# Fitting a nanobody to a DUF3237 domain-containing protein

A tyrosine on a beta strand is the landmark of this site, which also takes in a tryptophan, several charged side chains and a proline-rich loop. The target was a DUF3237 domain-containing protein from Alphaproteobacteria, and the binder was a nanobody (VHH). All structures and binding outcomes here came from computer prediction, not experiment.

Target sequence: MTLSRRRAIGLIGAGLPLATAASRLEAEALPAPAAQQPRVYDQPGLEWVMDILPFCTAPESMGGKGGKNGDDQTAADGIREELWPIVGGTFYGRGIKGTVVPGGGDFPVVRPDGVEIIDALYRLRTDDGVQIIIHNMGPRYSENRFRLQPSFNVPGKKYAWLRESVFVATLIYPIPPEIPAPDFGPNANGRLIQVFRIT

Starting nanobody: QVQLVESGGGSVQAGGSLRLSCAASGYTDSDVYMAWFRQAPGKGDERVAVINLAIGLTNYADSVKGRFTISQDNAKNTVYLQMNSLKPEDTALYYCASWPPGVESRSDYNWGQGTQVTVSS

A model of the two together, with the target as the first chain:
């Protein structure tokens, strides 16, 4: 099934009863692979390296906390911006584990075509005391799922592979019930982010 | 191949306690999660308790919170379920499972054969 690229916003005034609300553009899906695939000379793989469980409190809009200042309007350029404060969490993986340091945030935007992009910047702290800055961005994939490209700044040599590798990640919300998670109270909600190294 | 062997089941009066053990062999570091499940006669499987072996975090079914405790002994590759204040409703076949992050289907978990717990009133 191919998604349309039509810009619903600019075309709504053509006299037909399309959804007249400003809606995001519908991009065409990647076409199905041909019956014959090209030769692949270097087949990439994915290796799980860690899960990150960041916890956020309620979002705050550009017009104020939770949009309650009476101005939840999209900016003049059609972009919607929020802050989701990160209040803690945990991470664990191959040869690495520790906590999500409070004080970072996710600053998602909703583009004029309707696509939401998360854009999180925060710190991890390993059990042996190394602090890592993570920047993790990517678009919404489906209702409660994102596809992400995290990057890491890390001091020293022990975890240098974090700055020497290419990563992709998924995010799902809520955290699946079988996954143990820390409790940050009723006003904080976690995500499960799974990070993979390209091999 | 990971093998899981449960022990510690048996019969006990209501209000009593039992401690189940799940010993793992062939364990790999990638199997981060271990859990206890139970199946009562004529009922579906219930996830009773889960532990993340890497960081020690646990999660419990509402029906057992405050009465059951999952724990680990890394030196013995063993996970325990301490069951206190047992009720007749806790009567079930108890079995353990292990799996790595990212496994979505329970059919892909490693499963033990189970140990019977019977709680008489």

Numbering runs sequentially along each chain rather than following an antibody scheme. Each mutant was built on, and compared with, the best design so far, called the reference.

## 1. V50W

Binder V50, in CDR2, rested against P180 in the target's proline-rich loop. With tryptophan there, the modelled interaction got weaker. No reliable pose emerged, perhaps because a space suited to valine could not take an indole ring.

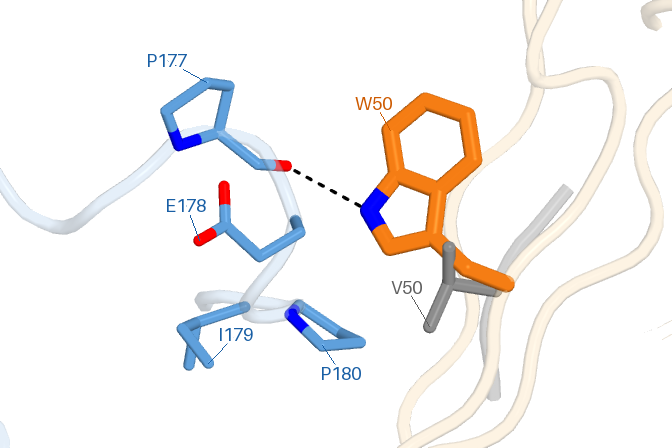
V50W near target P177, E178, I179 and P180, with the old side chain gray, the new one orange and target residues blue. Here and below, any dashes link polar atoms that lie close in one sampled model; the description keeps to bonds found in a majority of the models.

## 2. V32F

In CDR1, binder V32 touched only target Y92. The phenylalanine mutant was expected to be a stronger binder and became the reference. F32 kept Y92 and also reached target W48 and G93. Its ring probably covered aromatic surface that valine was too short to reach, helped by the room beside a glycine.

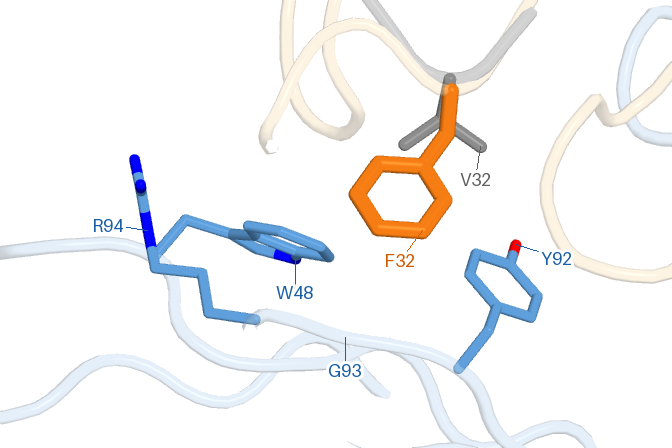
V32F with target W48, Y92, G93 and R94.

## 3. I55L

Binder I55, in CDR2, lay against target T90 and Y92. Swapping it for leucine was predicted to destabilize the complex. L55 touched Y92 and K97 but not T90, and nearby binder L57 lost target P182. The two isomers are similarly greasy, so the position of the branch probably mattered.

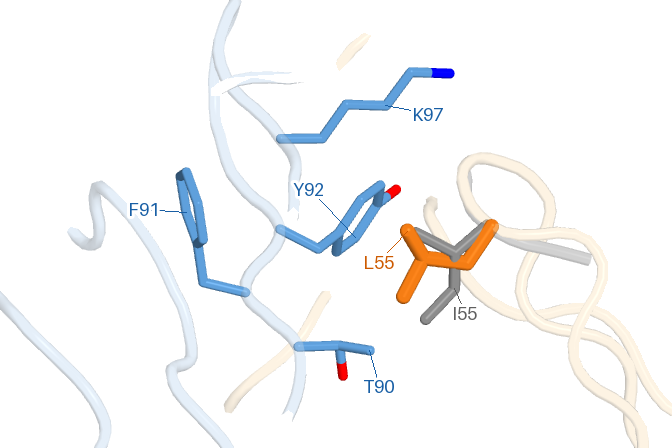
I55L with target T90, F91, Y92 and K97.

## 4. V50Y

This edit put tyrosine in place of binder V50, the valine against target P180. The mutant was far less likely to bind, by the model. As with tryptophan, there was no trustworthy pose, suggesting too little room for a large aromatic.

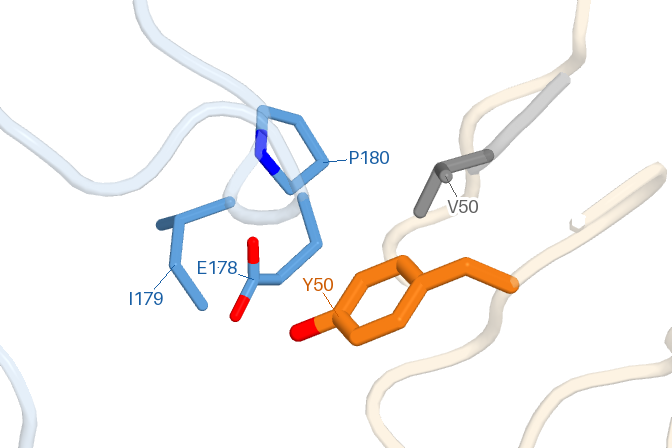
V50Y beside target E178, I179 and P180.

## 5. Y33W

Binder Y33, in CDR1, hydrogen-bonded to target D51 and Y92 while packing against Y92, I179 and P180. Tryptophan made the modelled interaction much weaker. W33 kept the packing but lost the hydrogen bonds. Binder framework residue R47 gained a salt bridge to target E178 and a hydrogen bond to the P177 backbone, without rescuing the result. The missing hydroxyl and extra bulk were both plausible causes.

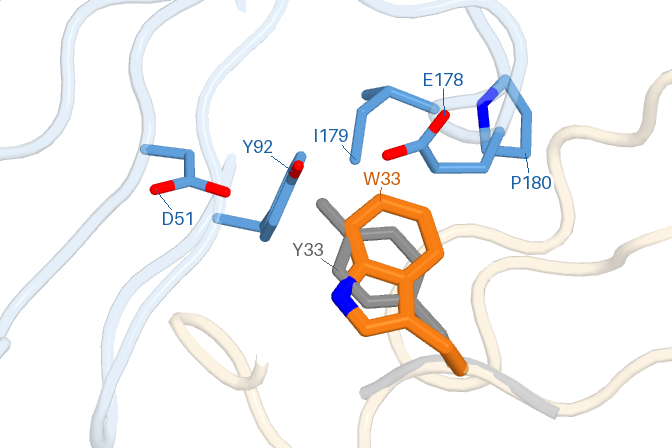
Y33W among target D51, Y92, E178, I179 and P180.

## 6. Y33M/N59Q

Methionine replaced binder Y33, the link between the target's strands and loop. Glutamine replaced N59 in CDR2, which hydrogen-bonded to the target P177 backbone and touched P180. The pair was expected to give a weaker binder.

M33 kept Y92 and P180 but lost I179 and the hydrogen bonds. Q59 kept its hydrogen bond but left P180, while binder P101 picked up target Y92. Either edit could have been responsible.

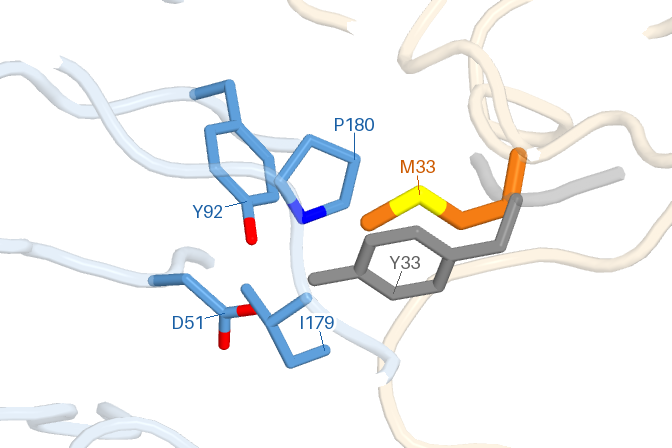
Y33M with target D51, Y92, I179 and P180.

## 7. D29N/S30R

In CDR1, binder D29 had no consistent target contact, and S30 only grazed target W48 and R94. Changing them to asparagine and arginine was predicted to destabilize the complex. N29 stayed uninvolved, while R30 brought positive charge close to R94. Repulsion was a likely explanation, though neither edit was tested alone.

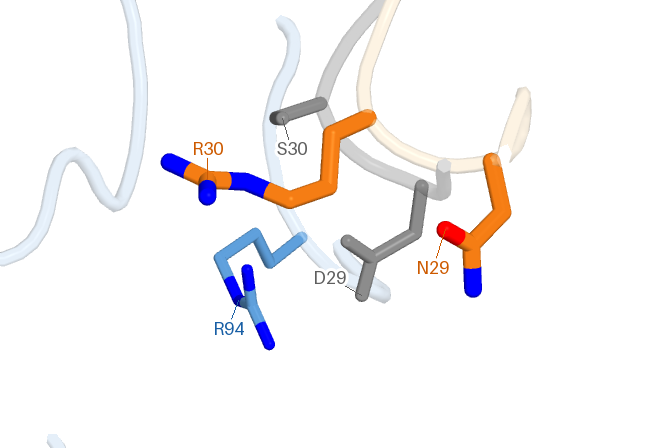
D29N/S30R near target R94, with the old binder overlaid on the new pose.

## 8. S30D/F32V

Binder S30, at the fringe of target W48 and R94, became aspartate. F32, which covered target W48, Y92 and G93, went back to valine. This mutant was less likely to bind, by the model.

D30 formed a salt bridge with R94, but V32 reached only Y92. Since valine had already trailed phenylalanine here, the lost packing probably outweighed any benefit from the charge pair.

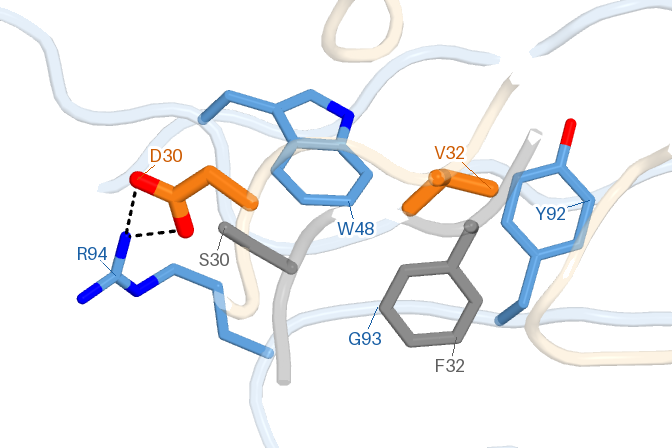
S30D/F32V with target W48, Y92, G93 and R94.

## 9. L57F

Binder L57, in CDR2, lay along target P180, A181 and P182. The phenylalanine version was expected to be a much weaker binder. The model could not place it with confidence. A rigid ring may have been unable to follow the loop as leucine did.

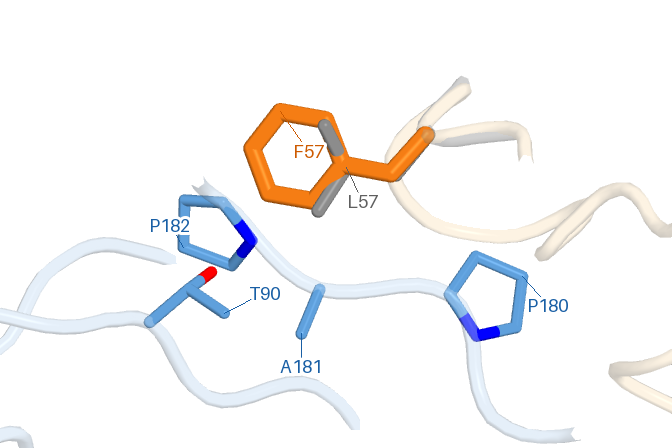
L57F with target T90, P180, A181 and P182.

## 10. N59W

Here tryptophan replaced binder N59, which bonded to the target P177 backbone and leaned on P180. The edit was predicted to destabilize the complex severely. No dependable pose remained to inspect, but trading a small amide for an indole plausibly crowded the loop and broke the hydrogen bond.

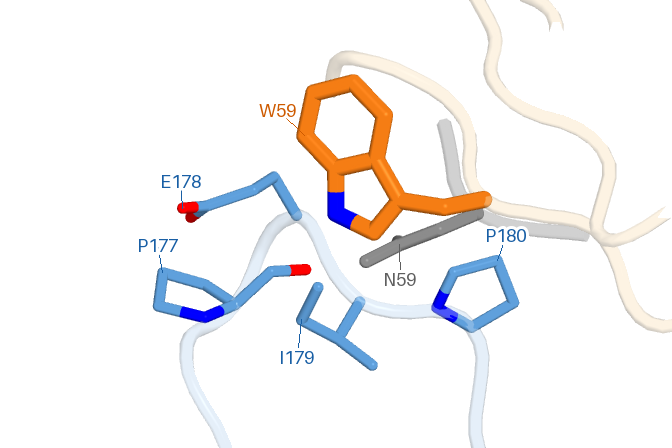
N59W beside target P177, E178, I179 and P180.

## 11. A54V

Binder A54, in CDR2, made a backbone hydrogen bond with target K97. With valine, the modelled interaction got stronger, and this mutant became the reference. V54 preserved the bond and added packing against target Y92 and K97. Lysine has a long hydrocarbon stem, which probably suited a slightly larger nonpolar neighbour.

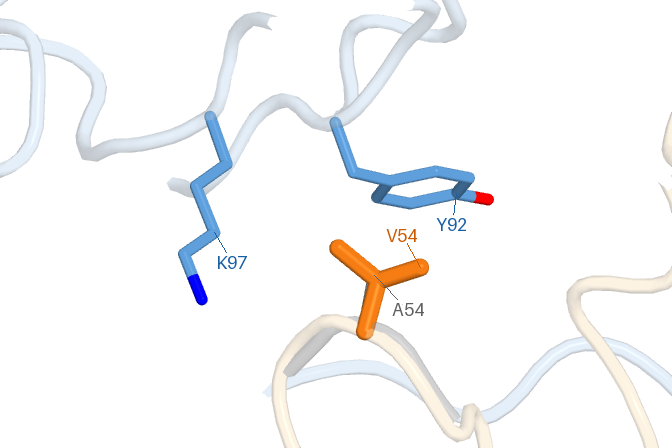
A54V with target Y92 and K97.

## 12. G102Y

In CDR3, binder G102 only brushed target Q194. Tyrosine there was predicted to stabilize the complex and was carried forward. Y102 packed against target W48 and F196, apparently using an aromatic patch that glycine had left uncovered.

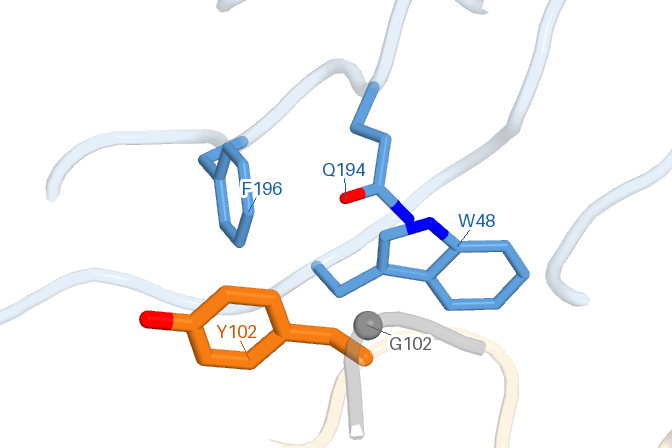
G102Y with target W48, Q194 and F196.

## 13. I51L/P101R

Binder I51, in CDR2, had marginal contact with target P180. P101, in CDR3, sat against target W48 and made a backbone hydrogen bond with Q194. Replacing them with leucine and arginine made the mutant far less likely to bind, by the model.

It had no convincing pose. Losing proline might have loosened CDR3, or leucine might have disturbed CDR2, but the effects could not be separated.

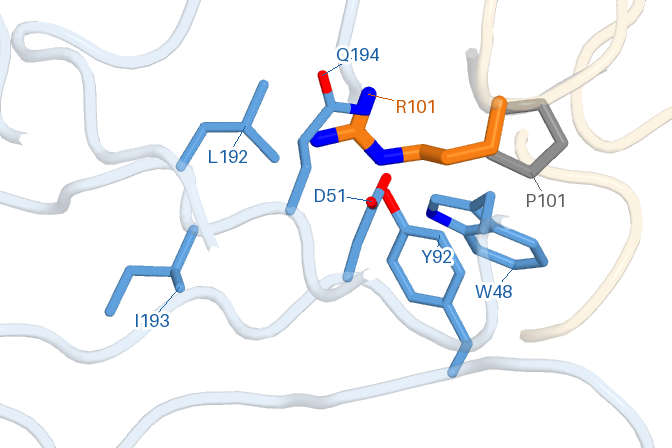
P101R near target W48, D51, Y92, L192, I193 and Q194, with the mutant overlaid on the earlier design's pose.

## 14. Y33I

In this reference, binder Y33 hydrogen-bonded to target Y92 and packed against Y92, I179 and P180. Isoleucine was expected to make a weaker binder. I33 merely skimmed target E178 and P180. Binder N52 gained P180 and P101 gained Y92, while I55 lost T90. Like the other replacements for Y33, isoleucine lacked the hydroxyl-bearing ring that seemed to fit this gap.

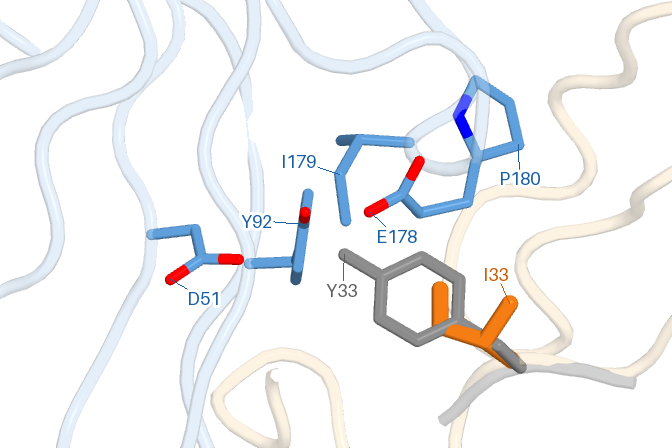
Y33I with target D51, Y92, E178, I179 and P180.

## 15. S30D/E104L

Neither binder S30 in CDR1 nor E104 in CDR3 had a lasting target contact in this reference. With aspartate and leucine in their places, the modelled interaction got stronger, and both edits were kept.

D30 again formed a salt bridge with target R94, this time with F32 present. L104 made no consistent contact, so contacts did not explain any contribution from it. The salt bridge was a plausible reason for the gain, but the credit belonged to the pair.

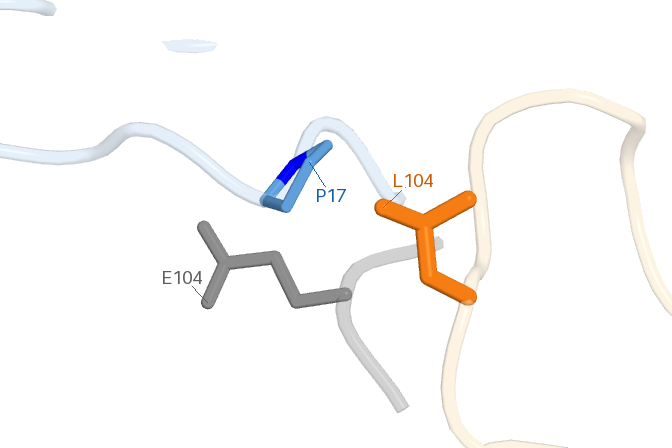
E104L shown with target P17.

## The best design

The best design carried S30D/V32F/A54V/G102Y/E104L. It had a confidently modelled interface and was expected to be a much stronger binder than the starting nanobody.

Final nanobody: QVQLVESGGGSVQAGGSLRLSCAASGYTDDDFYMAWFRQAPGKGDERVAVINLVIGLTNYADSVKGRFTISQDNAKNTVYLQMNSLKPEDTALYYCASWPPYVLSRSDYNWGQGTQVTVSS

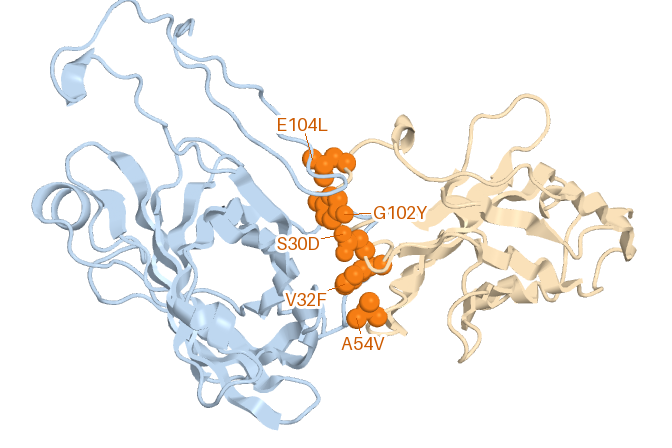
The final complex, with the target pale blue, the binder pale orange and side chains that differ from the start as orange spheres.

## What this target wants

Around target W48 and Y92, the predictions favored added nonpolar coverage: aromatic rings at binder positions 32 and 102, and valine at 54, beside target K97. In the final model, Y102 retained W48 and V54 retained K97, though their F196 and Y92 contacts did not persist. Binder P101 also lay against W48, and isoleucine was preferred to leucine at 55, against Y92 and K97.

At binder position 33, the predictions favored tyrosine, which hydrogen-bonded to target Y92 and spanned across to I179 and P180. Along the proline-rich loop they favored the modest side chains already present: binder V50 and L57 for packing, and N59 for its bond to the P177 backbone, with R47 resting alongside. Near target R94, aspartate at binder position 30 looked suitable, although it was only tested with other edits.

The predictions argued against large aromatics at binder positions 50, 57 and 59, against replacing Y33 and, more tentatively, against positive charge facing target R94.